# Designing a minibinder against a Chitinophagaceae heme-binding domain-containing protein

The target was a heme-binding domain-containing protein from a Chitinophagaceae bacterium, or possibly one domain of it.

Target sequence: MAKKIFYSILAIFAILQLFQPDRNISSENLKSDLANYYDIPNNVESLLNSTCYDCHSNNTDYPWFINIQPIGWYMQSKINKGKSKLNFSEFGLLSTQDATEKLDEIQEVMNKNTMPLHSYKWYNKDADITIEQRDAIAQWALNLSKQISNDSTAALNKDTSLLRVLH

Starting binder sequence: SKLLQILFLMEYVPIDIQVEEAMEKLEELEEEQEATGGEDEEINEEIAETEEEIEELWEEEDEVLEEYEEAEAEEEAEEEEEAEQ

Backbone model:
Amino acid sequence: MAKKIFYSILAIFAILQLFQPDRNISSENLKSDLANYYDIPNNVESLLNSTCYDCHSNNTDYPWFINIQPIGWYMQSKINKGKSKLNFSEFGLLSTQDATEKLDEIQEVMNKNTMPLHSYKWYNKDADITIEQRDAIAQWALNLSKQISNDSTAALNKDTSLLRVLH
Amino acid sequence: SKLLQILFLMEYVPIDIQVEEAMEKLEELEEEQEATGGEDEEINEEIAETEEEIEELWEEEDEVLEEYEEAEAEEEAEEEEEAEQ
């Protein structure tokens, strides 16, 4: 009985390896990419590349175990979710309103320390950034959001985006 | 070794799935909190409970990671001793 269970698990595992996820890989350098569309401080650009772009751009640097299912399916699912929420490769395509909303969200997740994901930090040690580095990203996001929004609704700002750090 | 990484991932990934589920729940609760203007005490309590659950799960992930890093360090030390003999 135990041998049949073991062989069944091994067979299922082998079959799973036939179904590899579609990889998020692109060598294109789009003009819509955040770093090409806006002038960003070098230190912030370096932090974004090392901590955010794997899950929030058109190109991911994969670890070796992406090829081992079901672990690879789980990892690719997280990348797809991150990319669907925010794609820095296509940031310049966002309307003014959407761009400022995403920048406000970046500020919020840095302040709440909810990104980079805790699990991402173990295989990318550069993603374990300091409070000072988080503040640099948050301040950049705030400044760019203000720069993009020429006609601020500041007069209506009691429960607007200026007061809502969470969104 | 790759074998140690696979064993680590088999223990780590199930915990991380629970983290992801808790974070999704937290997002939904925060949307409800915003819609009610922060006046619903049951929502506020559930947010606090979910945040605590996430912190506990992160501690479990850190414990598993520490065990893995210790195992890798011991493996490297043993390989060096065998090579010197």
């Amino acid at each position: 009985m135990a041998k049949k269970i073991f062989y069944s698990i091994l067979a299922i595992f082998a079959i799973l390896q036939l179904f590899q996820p579609d990889r998020n890989i692109s060598s294109e350098n789009l003009k819509s990419d955040l770093a090409n569309y806006y002038d960003i401080p070098n230190n912030v650009e370096s932090l974004l590349n090392s901590t955010c772009y794997d899950c929030h751009s058109n190109n991911t640097d994969y670890p070796w175990f992406i090829n081992i299912q079901p672990i690879g399916w789980y990892m690719q699912s997280k990348i797809n979710k991150g990319k669907s929420k925010l794609n820095f490769s296509e940031f310049g395509l966002l309307s003014t309103q959407d761009a400022t909303e995403k920048l406000d969200e970046i500020q919020e997740v840095m302040n709440k320390n909810t990104m980079p994901l805790h699990s991402y930090k173990w295989y990318n040690k550069d993603a374990d950034i300091t409070i000072e580095q988080r503040d640099a990203i948050a301040q950049w996001a705030l400044n760019l959001s203000k720069q993009i929004s020429n006609d601020s609704t500041a007069a209506l700002n009691k429960d607007t985006s200026l007061l809502r750090v969470l969104h | 070794s790759k074998l140690l990484q696979i064993l680590f991932l088999m223990e780590y990934v199930p915990i991380d799935i629970q983290v992801e589920e808790a974070m999704e729940k937290l997002e939904e609760l925060e949307e409800e909190q915003e819609a009610t203007g922060g006046e619903d005490e049951e929502i506020n309590e559930e947010i606090a409970e979910t945040e605590e659950e996430i912190e506990e799960l992160w501690e479990e992930e850190d414990e598993v990671l520490e065990e893995y890093e210790e195992a890798e360090a011991e493996e490297e030390a043993e390989e060096e001793e065998e090579a010197e003999q």

All structures here were computer models, and every effect on binding was predicted from them rather than measured.

## Step 1: Q5W

Q5W left predicted affinity about the same. In the binder's first helix, Q5 had rested against the target's W64 and hydrogen-bonded to it. Tryptophan lost that bond but extended the contact to the target's F65. Nearby, binder M10 reached target P70 and I71, while binder L9 left target W122, so gains and losses may have cancelled. The starting design remained the parent sequence.

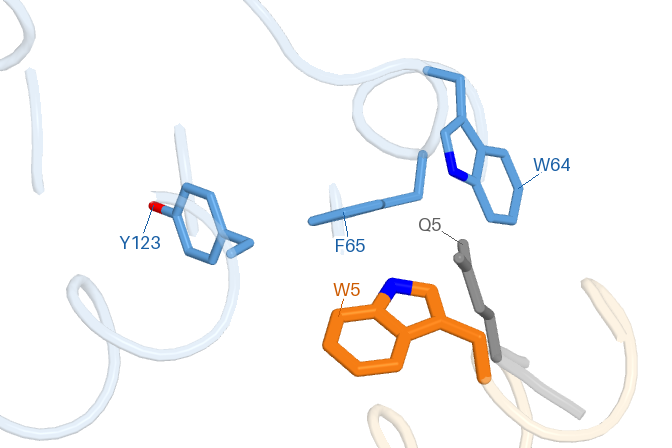
Q5W near target W64, F65 and Y123, with the old side chain in gray, the new one in orange and target residues in blue. The close-ups each come from a single predicted structure, whose polar contacts are dashed; the text goes by what most predictions agree on, which may be fewer bonds.

## Step 2: L9T/D16Q/W58H

With L9T/D16Q/W58H, predicted affinity was far lower. The binder could no longer be placed reliably, leaving only the old contacts to interpret. L9 had sat among the target's hydrophobic F65, I71 and W122. D16 had formed hydrogen bonds to target Y74 and S119 and a salt bridge to K78. W58, in the second helix, had leaned on target H118. The swaps removed both hydrophobic bulk and a paired charge, and either could have mattered. None was kept.

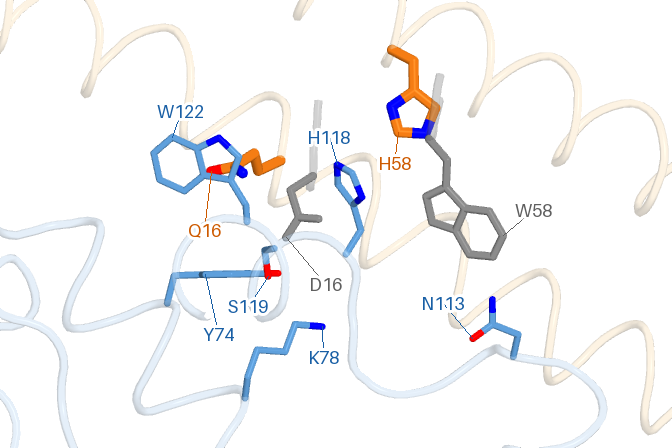
D16Q and W58H with target Y74, K78, N113, H118, S119 and W122.

## Step 3: D16N

D16N alone made predicted affinity far lower, again without a dependable model of the complex. Asparagine is close to aspartate in size and can still form hydrogen bonds, but it is neutral. This suggested that the site needed the carboxylate itself, to pair with target K78 and accept hydrogen bonds around Y74 and S119. The parent sequence kept D16.

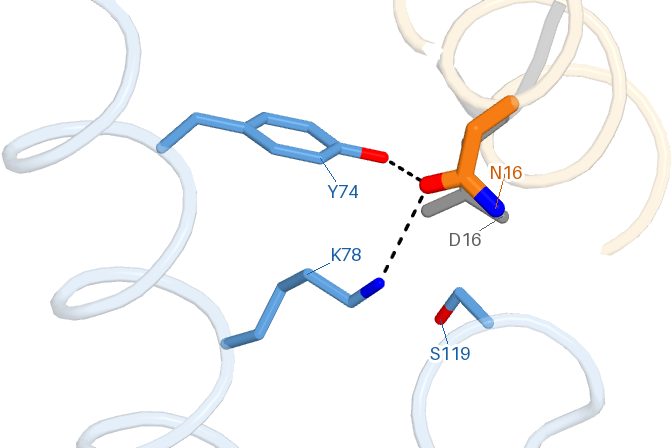
D16N beside target Y74, K78 and S119.

## Step 4: K2E/V13A/E30F

Predicted affinity was lower for K2E/V13A/E30F, and the swaps were dropped. Binder position 2 still touched target W64 despite its reversed charge. A13 still met target Y74, though alanine offers a ring less surface than valine does. F30 lost the glutamate's salt bridge to target K112 and found no lasting partner. Binder Y12 also lost contact with target W122. Thinner packing at position 13 was a plausible cause, but no swap was isolated.

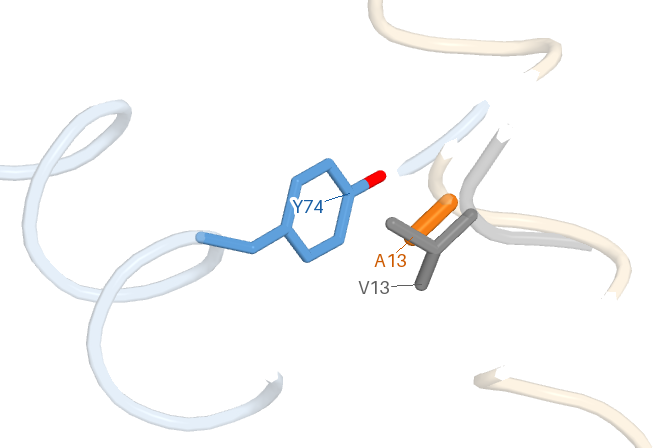
V13A next to target Y74.

## Step 5: E30D

E30D made no appreciable difference to predicted affinity. Aspartate kept the charge but, being shorter, only grazed target K112. The salt bridge from this far end of the first helix therefore seemed to contribute little, as is common for exposed ion pairs. The parent sequence was unchanged.

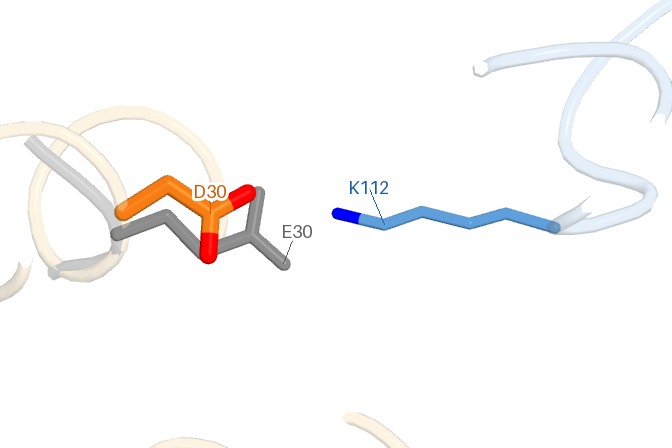
E30D and target K112.

## Step 6: F8M/L9I/D16W

F8M/L9I/D16W gave far lower predicted affinity and was discarded. No credible binding arrangement emerged. Binder F8 had lain against target W122, and L9 against F65, I71 and W122. Their replacements stayed hydrophobic but changed shape, while tryptophan put a large neutral ring where D16 had paired with target K78. Given step 3, losing the aspartate may have been enough, so little could be concluded about the other swaps.

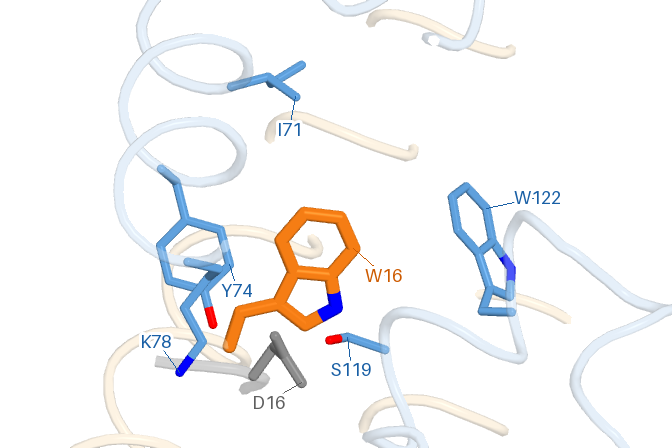
D16W among target I71, Y74, K78, S119 and W122.

## Step 7: E34Y

Predicted affinity held level with E34Y. Neither glutamate nor tyrosine at this binder position made a persistent contact with the target, so the ring apparently had nothing to cover. The backbone hydrogen bond between binder D16 and target Y74 disappeared without evident cost. The swap was not adopted.

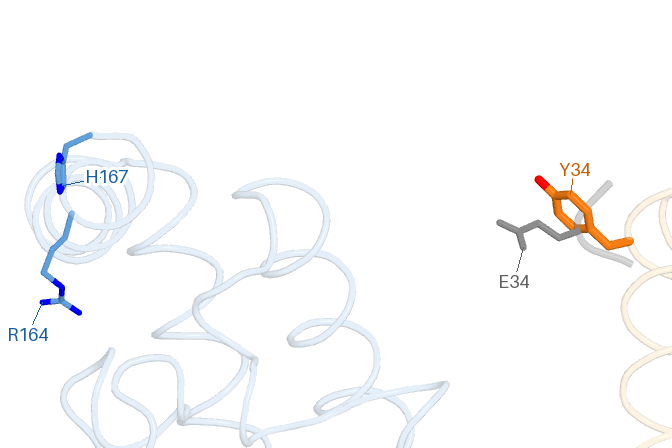
E34Y with target R164 and H167.

## Step 8: E30Y

E30Y also left predicted affinity essentially unchanged and was set aside. Tyrosine gave up the salt bridge to target K112 without settling against anything else, and binder D16 again lost its backbone bond to target Y74. Since position 30 tolerated an uncharged ring here, E30F became a less likely explanation for step 4.

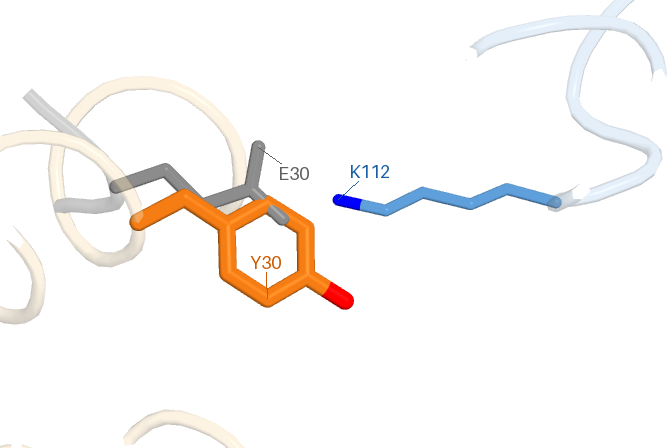
E30Y near target K112.

## Step 9: M23F

For M23F, predicted affinity was comparable to that of the parent sequence. Binder M23 had only brushed L117 in a target loop, and the more rigid phenylalanine made no consistent contact. The D16 backbone bond was absent here too. Extra hydrophobic bulk apparently did little without a surface to meet it, and methionine stayed.

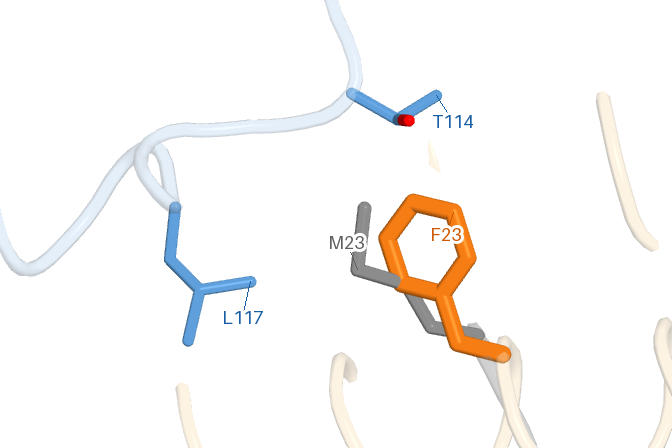
M23F near target T114 and L117.

## Step 10: L65Q

L65Q yielded higher predicted affinity. In the binder's second helix, leucine and glutamine both lay against target W122, and the only added contact was between binder M10 and target I71. Glutamine may have suited a partly exposed spot by covering the ring while presenting a polar tip, but the contacts did not clearly explain the gain. This design became the parent sequence.

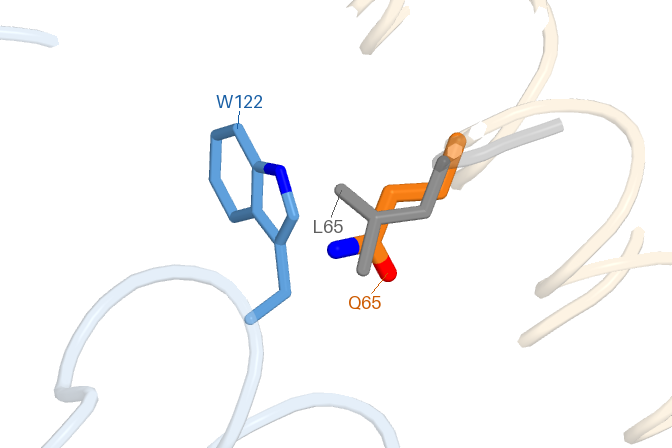
L65Q against target W122.

## Step 11: Y12Q/V13M/E20M

Predicted affinity was higher again with Y12Q/V13M/E20M. Binder position 12 moved its contact from target S119 to W122, which binder F8 no longer touched. V13 had met target I71 and Y74, whereas M13 spanned P70 and Y74. E20 had hydrogen-bonded to target Y74 and formed a salt bridge with K81; M20 instead lay along K78 and L117.

Binder I17 also gained a backbone hydrogen bond with target Y74, and M23 settled against L117. The flexible methionines may have fitted the nonpolar surface around Y74, including the hydrocarbon stem of K78, although no single swap could be credited. All three entered the parent sequence.

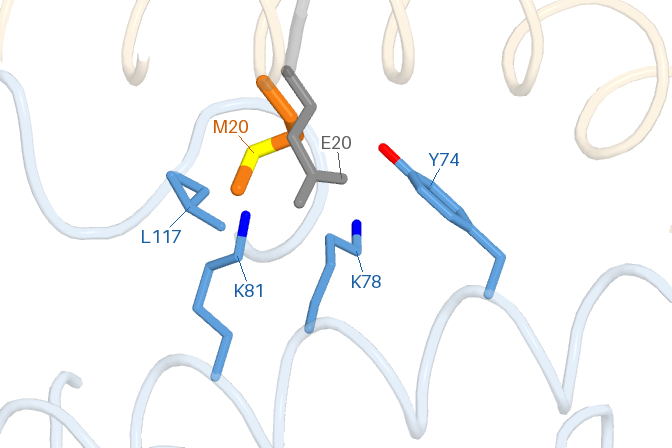
E20M with target Y74, K78, K81 and L117.

## Step 12: Q5N/I6L/E27Y

Q5N/I6L/E27Y resulted in lower predicted affinity. The shorter N5 still touched target W64 but lost the hydrogen bond and the contact with F65 that glutamine had in the parent sequence. L6 kept target I68 but withdrew from W64. Y27 exchanged a salt bridge with target K85 for glancing contact with K85 and E105. Poorer coverage of the aromatic patch, the lost charge pair, or both could have been responsible. The swaps were not retained.

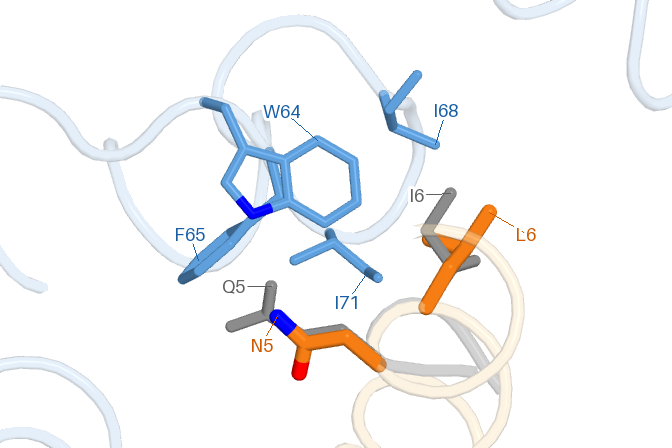
Q5N and I6L beside target W64, F65, I68 and I71.

## Step 13: M23L

M23L barely moved predicted affinity. The binder side chain shifted from L117 to T114 within the same target loop, apparently an even trade. Together with step 9, this suggested a permissive position. The parent sequence stayed as it was.

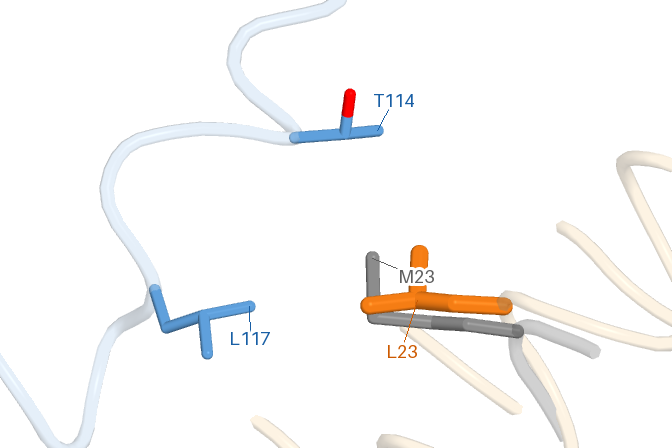
M23L beside target T114 and L117.

## Step 14: M13F

Predicted affinity was far lower after M13F, so methionine was kept. Phenylalanine still touched target Y74 but met I71 in place of P70. Binder D16 and I17 both lost their backbone hydrogen bonds with Y74. The D16 bond had been dispensable earlier, so its loss alone was an unlikely cause. More plausibly, the rigid ring fitted poorly where valine and methionine had been accommodated, disturbing how the helix sat.

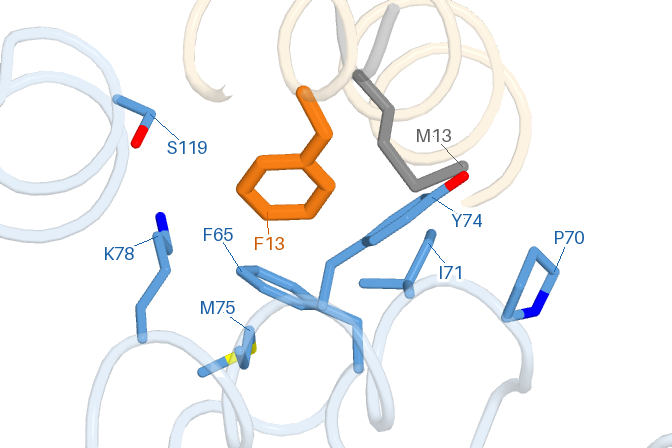
M13F among target F65, P70, I71, Y74, M75, K78 and S119.

## Step 15: Q5L/M23L/W58Y

Q5L/M23L/W58Y produced higher predicted affinity, and all three swaps were kept. L5 gave up the hydrogen bond to target W64 but touched W64, F65 and W122 together, a natural setting for leucine. L23 again moved from target L117 to T114. Where W58 had met only target H118, Y58 also reached T114 and L117 and hydrogen-bonded to the T114 backbone.

Binder M13 added contact with target I71, and binder E51 with K112. Against this, binder E69 lost a salt bridge to target K125, and binder E27 came near the like-charged target E105. Because M23L alone had been neutral, the gain probably came from Q5L, W58Y or both.

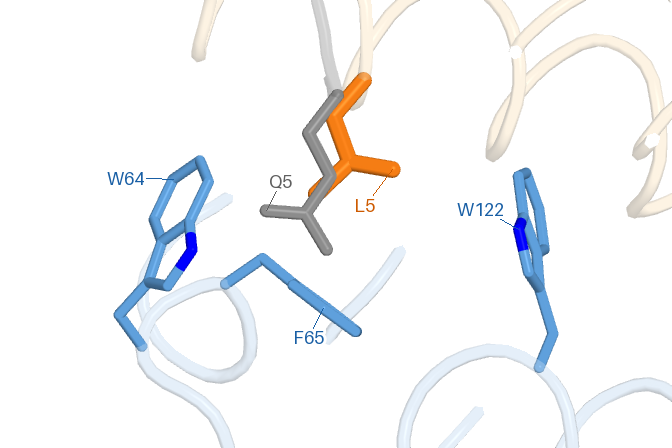
Q5L with target W64, F65 and W122.

## The final design

The best design carried Q5L/Y12Q/V13M/E20M/M23L/W58Y/L65Q. Its predicted affinity was far higher than the starting design's, and its interface was modelled with confidence.

Final binder sequence: SKLLLILFLMEQMPIDIQVMEALEKLEELEEEQEATGGEDEEINEEIAETEEEIEELYEEEDEVQEEYEEAEAEEEAEEEEEAEQ

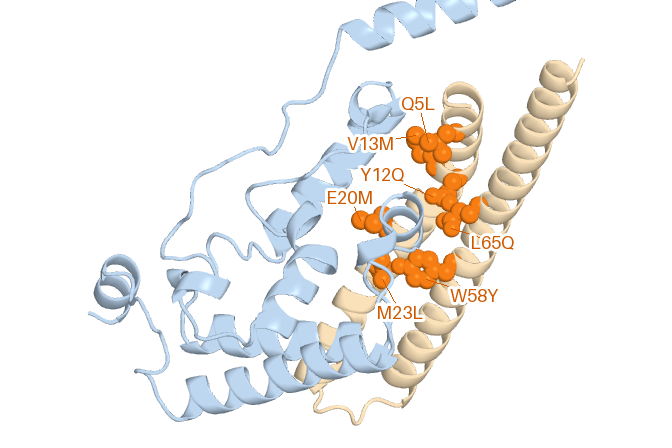
The whole final complex, with the target in pale blue, the binder in pale orange and side chains that differ from the start as orange spheres.

## What the predictions favored

The clearest preference was for aspartate at binder position 16, facing target Y74, K78 and S119. Every design that replaced it had far lower predicted affinity, even with asparagine as the only swap.

Around that anchor, the predictions favored aliphatic side chains along the first helix: L5, I6, L9 and M10 over the target patch of W64, F65, I68, P70, I71 and W122, then M13, I17 and M20 around target Y74, K78 and L117. Binder Q12 lay against target S119 and W122. On the second helix, the favored design had tyrosine at 58, reaching the target's T114–L117 loop and H118, and glutamine at 65, covering W122 and, in the final model, hydrogen-bonding to the H118 backbone. Of the adopted swaps, only L65Q showed a gain by itself.

The predictions argued against replacing D16 or putting phenylalanine at 13, and more tentatively against shortening position 13 to alanine or trimming contact with target W64 and F65. Binder positions 23, 30 and 34 tolerated change, but aromatic rings there brought no predicted benefit.